Biochemist: Which surface does this nanobody cover on the putative peptidoglycan binding domain-containing protein from Streptomyces?

Target: MSATGGEVPPSAAPPAELAPSSLRRGDQGPQVAVLQNRLKEVWLYHGDTDGNFNDRVENAVRIYQSYKAIQGDPAGVYGPNTRRTLEAETTGQGRD

Starting nanobody: QVQLQESGGGLVQAGGSLRLSCTTSGFTSDDFMLSWFRQAPGEEREFVGAIITLLNLVYYADSVKGRFTISRDNAKNTFYLQMNSLKTEDTAVYYCAARDIGLPRAQRQRYWGQGTQVTVSS

Predicted structure:
Amino acid sequence: MSATGGEVPPSAAPPAELAPSSLRRGDQGPQVAVLQNRLKEVWLYHGDTDGNFNDRVENAVRIYQSYKAIQGDPAGVYGPNTRRTLEAETTGQGRD
Amino acid sequence: QVQLQESGGGLVQAGGSLRLSCTTSGFTSDDFMLSWFRQAPGEEREFVGAIITLLNLVYYADSVKGRFTISRDNAKNTFYLQMNSLKTEDTAVYYCAARDIGLPRAQRQRYWGQGTQVTVSS
Repeated sequence: MSATGGEVPPSAAPPAELAPSSLRRGDQGPQVAVLQNRLKEVWLYHGDTDGNFNDRVENAVRIYQSYKAIQGDPAGVYGPNTRRTLEAETTGQGRD
Repeated sequence: QVQLQESGGGLVQAGGSLRLSCTTSGFTSDDFMLSWFRQAPGEEREFVGAIITLLNLVYYADSVKGRFTISRDNAKNTFYLQMNSLKTEDTAVYYCAARDIGLPRAQRQRYWGQGTQVTVSS
């Protein structure tokens, strides 16, 4: 007799956050473009603001986390702790 | 009061080498990123390379990787850009710059030298 191993039902996540979750290598979109601009403002990113979380964005995030001693986010992942710190010192407009 | 002063610019033939110096003063800690930027006439300022002093980590713009080397001499409070295999497109005013990386907020002071001209002739 096999137990019912049905498929995992879709999570009913609330939309209250609307906010981006963590951003990581391979992500795309306007939130990544804003991240690229913020990283330009701290002189860690110098490529196109194309909305692609590529190797250069990942490396810039890792470097930022290192000298800011960010804890709680994986290395190279733009998580809530990294976001909070970077947003406190940047505007998102990309001017250094 | 952090101050930066570039020197070592000049005229050099393509394929040649030149070393720029940036003398620093007023730094009270190693909580700075030290950078070289350049600007050709009619162009936006372009990042060249930087050292993050706390990590002793150096990185470069793609256009200069393998040709330019950043180093520093803490005993002389001097930060260098060694430029090899120079090309005519490297012609620009070169600025050294510093950013305070220890401040947590919008008081991220950026300091700029006055610039030194590099002209690469063919």

Structural biologist: Mainly a loop carrying target W43 and a helix carrying target Y67. Structures and outcomes here are all computed, with no experiment behind them. Numbering is sequential along each chain, and residues are the nanobody's unless I say target.

Biochemist: What does the first round, Y59E/I101L/R108G/R110E, do?

Structural biologist: It comes out behind in the prediction, so the start remains the working design. Y59 in CDR2 and R110 in CDR3 hydrogen-bond to the backbone of target W43 and E41, respectively. The glutamates find other contacts, but those bonds go, as does the backbone bond from position 101 to target K68. The pose shifts, and no single substitution can be blamed.

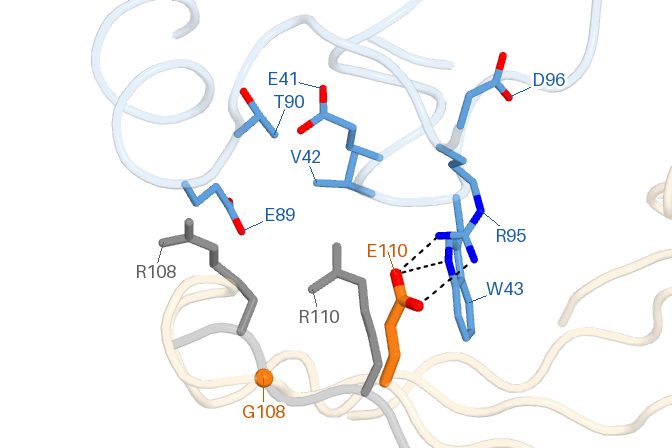
R110E and R108G near target E41, W43 and R95, with old side chains gray, new ones orange and the target blue. Throughout, dashed lines are the polar contacts of just the one model drawn; a bond that most other predictions lack is treated as absent in the text.

Biochemist: And L103G, in CDR3?

Structural biologist: It is predicted to be helpful and is kept. Leucine only grazes target K68, and glycine makes no lasting contact, so the contacts don't explain the gain.

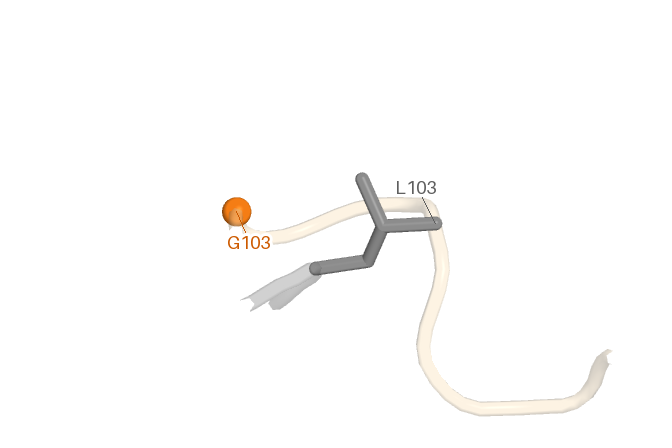
L103G, with no target residue close enough to draw.

Biochemist: How does R110N fare?

Structural biologist: It is inferior by the score. Asparagine still lies against target W43 but loses the bond to the target E41 backbone, probably for lack of reach. R99 also loses its bond to the target V42 backbone.

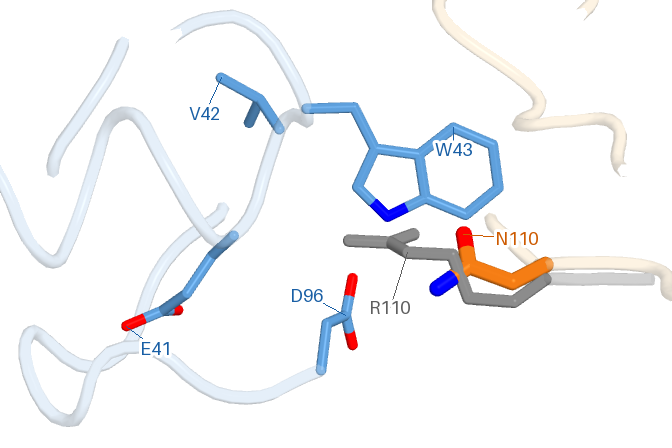
R110N beside target E41, V42 and W43.

Biochemist: What about L57Y/A106P?

Structural biologist: The pair comes out ahead in the prediction and joins the working design. In CDR2, tyrosine keeps leucine's contact with target I63 and adds a hydrogen bond to target N59. In CDR3, proline rests against target A88 and E89, where alanine had no stable contact, and may stiffen the loop. Either could outweigh the losses, which include R99's salt bridge to target E89.

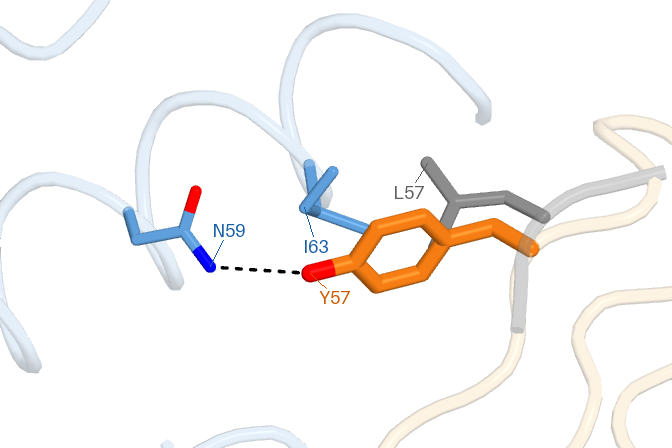
L57Y beside target N59 and I63.

Biochemist: What happens with D31N/T53D/L55I/Y59T?

Structural biologist: This design is superior by the score, and all four carry forward. I55 in CDR2 keeps leucine's contacts with target S66 and Y67 and adds target I63, so its branching may fit the helix better. Positions 31 and 53 stay off the interface, while T59 gives up tyrosine's contacts with target W43 and L44. The credit can't be divided.

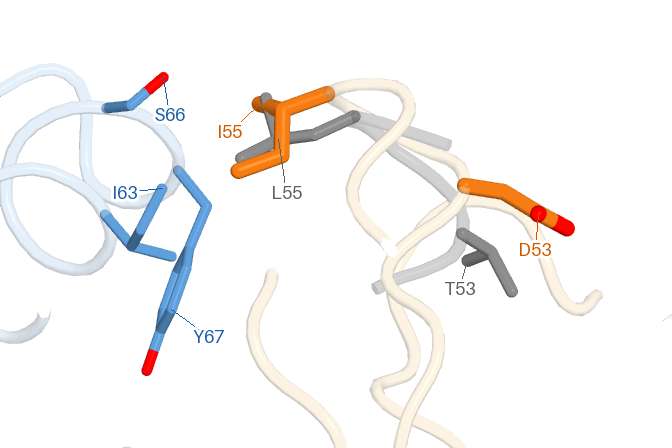
L55I and T53D with target I63, S66 and Y67.

Biochemist: And A98R/R99E, in CDR3?

Structural biologist: That is predicted to be harmful. R99 lies against target V42 and W43 and bonds to the former's backbone, whereas neither new residue holds a contact, and the pose moves. Glutamate's side chain cannot donate that hydrogen bond and may be repelled by nearby target acids, though R98 could share the blame.

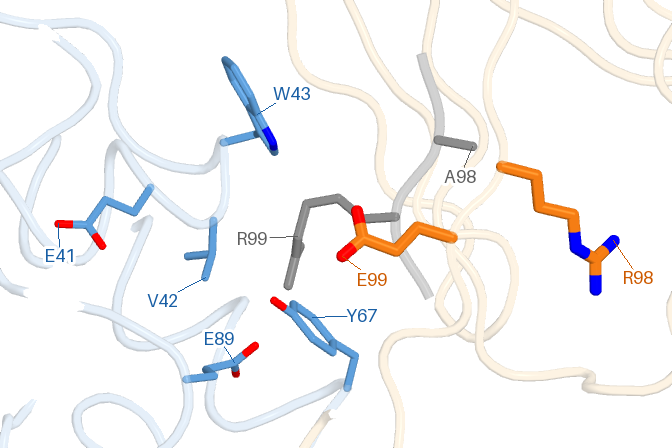
R99E and A98R near target V42, W43 and E89.

Biochemist: What does A98L/I101T give?

Structural biologist: It comes out level in the prediction, so the working design stands. Position 98 still only brushes target W43. Threonine preserves isoleucine's contact with target Y67 and adds a backbone hydrogen bond to target K68, while I55 slips off target I63.

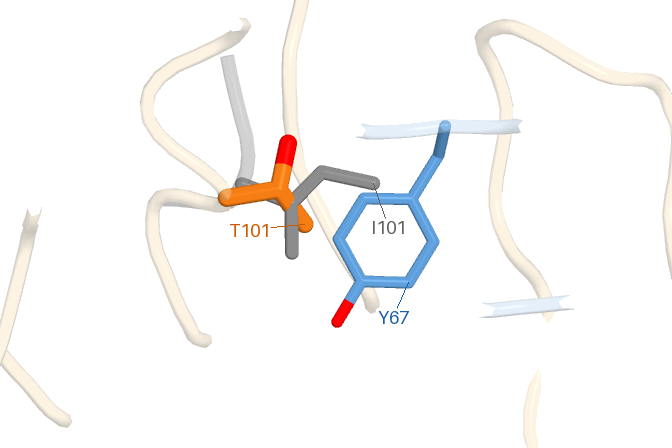
I101T beside target Y67.

Biochemist: How about Y57L/R110Q?

Structural biologist: It is far inferior by the score. Both positions keep their packing but lose a hydrogen bond, 57 to target N59 and 110 to the target E41 backbone. That echoes R110N and suggests these bonds matter, although this round doesn't separate them.

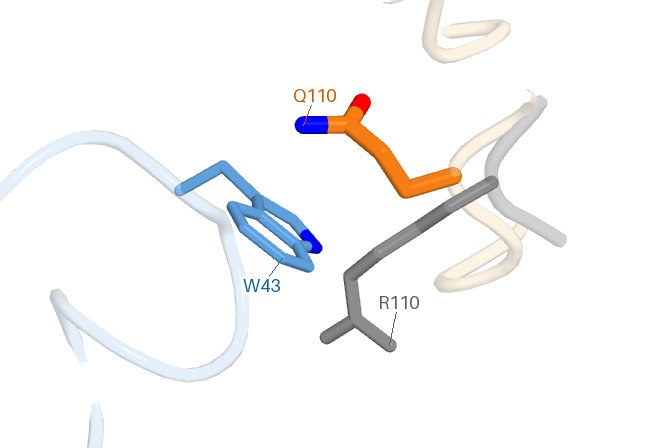
R110Q beside target W43, with the old binder laid onto the new pose.

Biochemist: And I101L alone?

Structural biologist: It is predicted to be harmless, but brings no clear gain and isn't kept. Leucine covers target Y67 as isoleucine does, and its backbone bonds to target K68. The exact branching seems unimportant here.

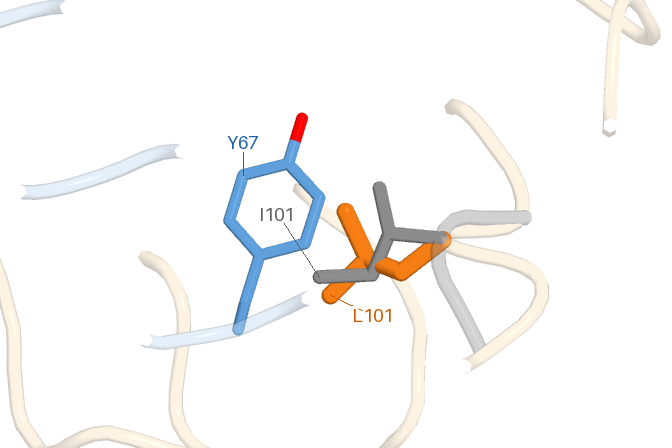
I101L beside target Y67.

Biochemist: What comes of I101W/R108K?

Structural biologist: The prediction puts it far behind. Tryptophan hardly meets target Y67, which isoleucine sat against. Lysine stays on target E89 but lacks arginine's bond to the target A88 backbone. CDR2 also loses contacts, including Y57's bond to target N59, so the disturbance seems to spread beyond CDR3.

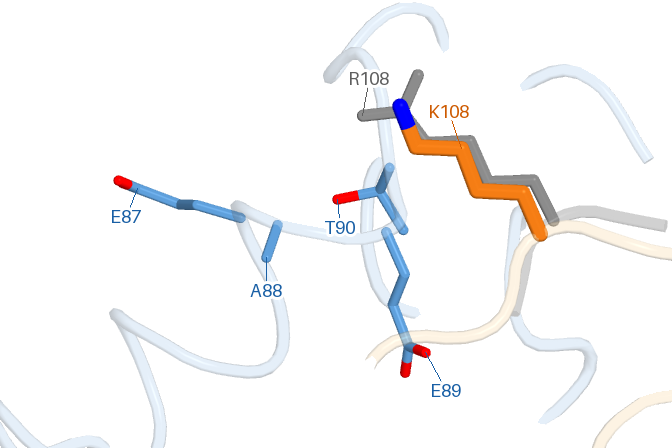
R108K near target A88 and E89.

Biochemist: What about A97L, at the base of CDR3?

Structural biologist: It is predicted to be very harmful. Alanine sits against target W43; leucine loses that contact, and so does S35 in CDR1. I infer that the small methyl group leaves room for the target's indole ring, and leucine crowds it.

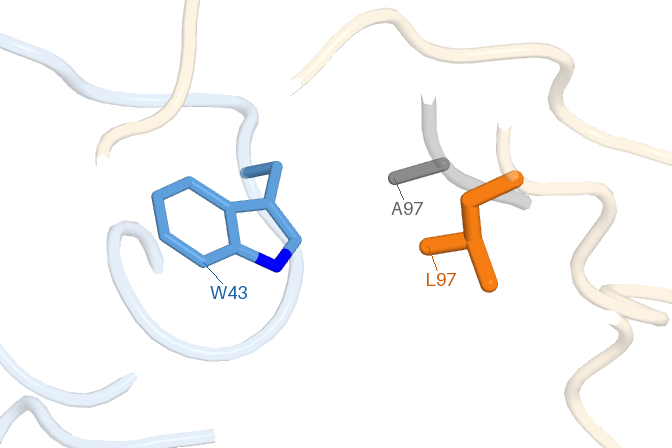
A97L beside target W43.

Biochemist: And I55Q/A97Y/R99I/Q107R?

Structural biologist: By the score, it is greatly inferior. The old residues touch the target's Y67 helix, V42, W43 and E89, so much of the interface changes at once. The nanobody can't be placed reliably, which leaves no new contacts to interpret.

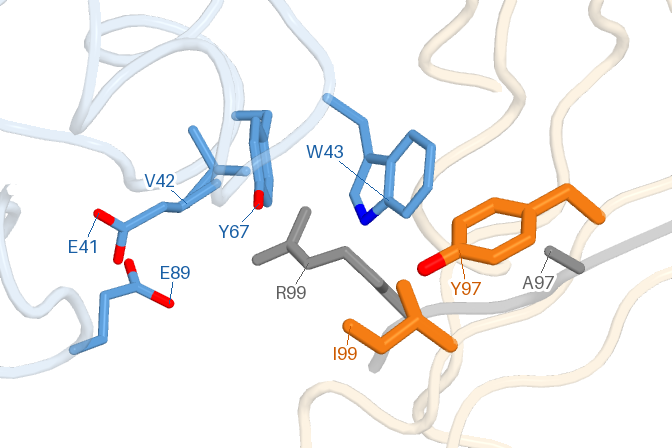
R99I and A97Y with target V42, W43 and Y67.

Biochemist: How does S35I/Y57I/R99T/R108Y do?

Structural biologist: It comes out far behind in the prediction. All four new side chains touch the target, but positions 57, 99 and 108 lose their hydrogen bonds to target N59, V42 and A88, respectively. Packing alone seems a poor replacement, though the individual costs are unknown.

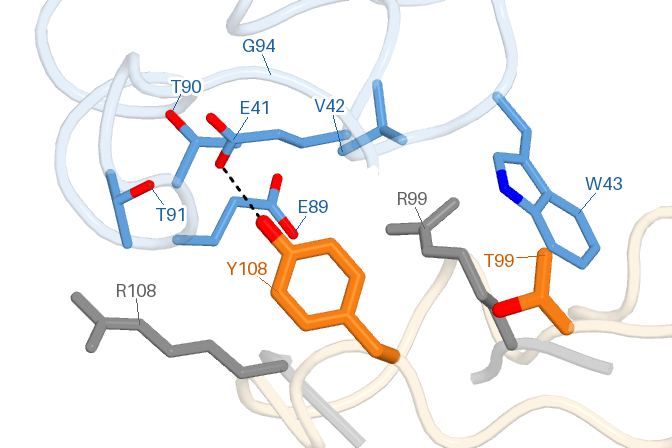
R99T and R108Y near target E41, V42, W43 and E89.

Biochemist: What of I101R/G103D?

Structural biologist: Together they are predicted to be harmful. R101 adds hydrogen bonds to target Y67 and K68, while D103 has no stable partner. Elsewhere in CDR3, R99 loses its bond to target V42, P106 leaves target A88, and Q107 loses its bond to target E89. The local gain may come at the loop's expense.

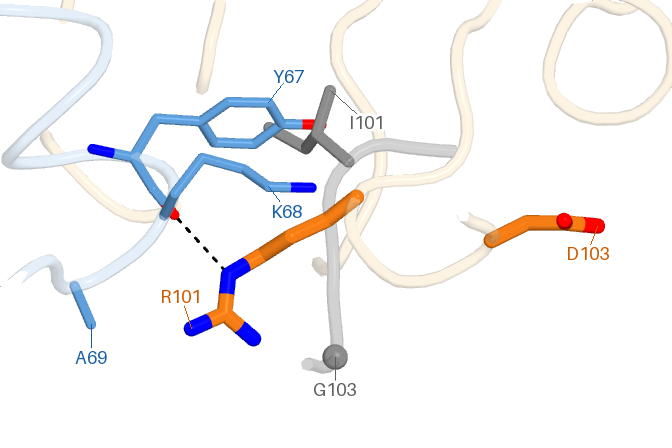
I101R and G103D near target Y67 and K68.

Biochemist: And I101W by itself?

Structural biologist: That is far inferior by the score. Tryptophan still touches target Y67, but I55 comes away from target I63 and S66, and R99 loses its bond to target V42. Since leucine and threonine are tolerated, bulk is the likely problem, and it could also explain I101W/R108K.

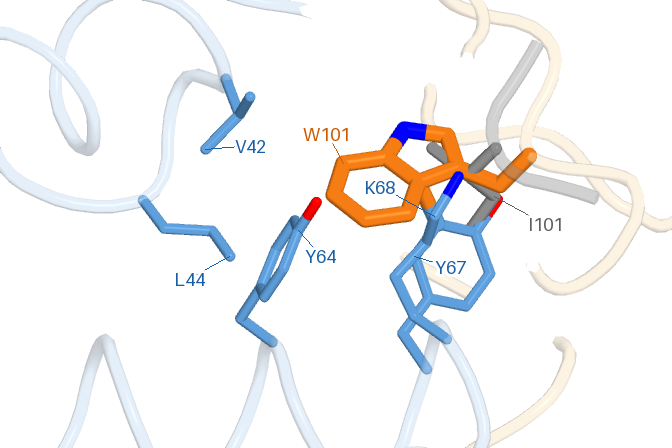
I101W among target V42, L44, Y64 and Y67.

Biochemist: What does R108Y do alone?

Structural biologist: It is predicted to be harmless, leaving the working design unchanged. Tyrosine reproduces arginine's bond to the target A88 backbone and its contact with target E89, so a positive charge appears unnecessary there.

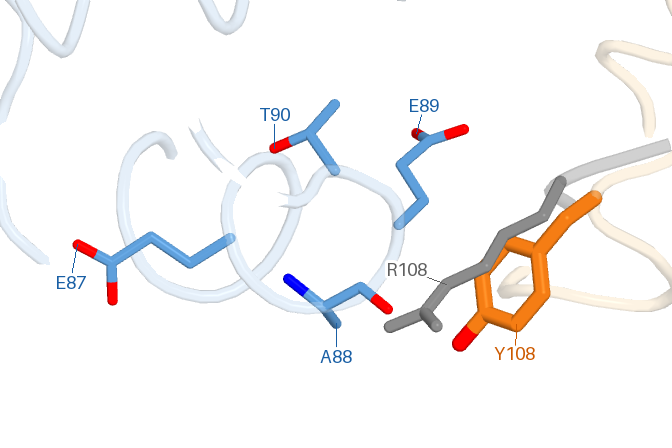
R108Y near target A88 and E89.

Biochemist: Which design is best overall?

Structural biologist: The one carrying D31N/T53D/L55I/L57Y/Y59T/L103G/A106P, which comes out far ahead of the start in the prediction, with a confidently modelled interface.

Its sequence: QVQLQESGGGLVQAGGSLRLSCTTSGFTSDNFMLSWFRQAPGEEREFVGAIIDLINYVTYADSVKGRFTISRDNAKNTFYLQMNSLKTEDTAVYYCAARDIGGPRPQRQRYWGQGTQVTVSS

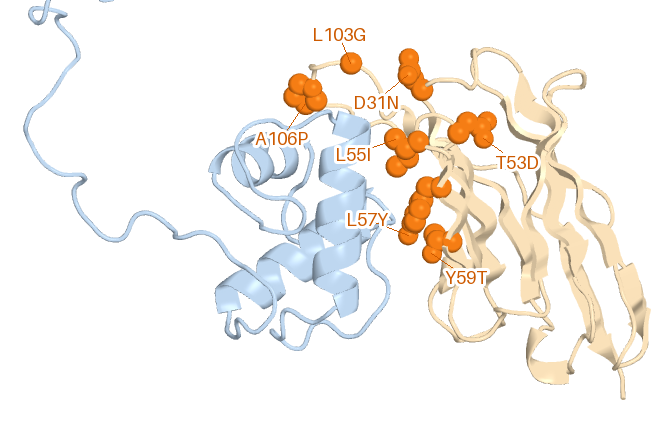
The final complex, with the target pale blue, the binder pale orange and side chains that differ from the start as orange spheres.

Biochemist: So what does this target want from a binder?

Structural biologist: The predictions favor a snug pocket for target W43, lined by M33, S35, F37, W112 and a small residue at 97. Beside it, they favor arginines at 99 and 110, long enough to flank the ring and bond to the backbone of target V42 and E41.

Along the target's Y67 helix, they favor aliphatic residues at 52, 54 and 55, a medium-sized side chain at 101, and a tyrosine at 57 that both packs and hydrogen-bonds. Glycine is preferred to leucine at 103. Target A88 and E89 are covered by P106, the Q107 backbone and a long hydrogen-bonding residue at 108, either arginine or tyrosine. I55, Y57 and P106 arrive alongside other substitutions, so their individual value is less certain.

The predictions argue against enlarging 97, putting tryptophan at 101, and replacing the arginines at 99 or 110 with shorter or acidic residues, though 99 never changes alone.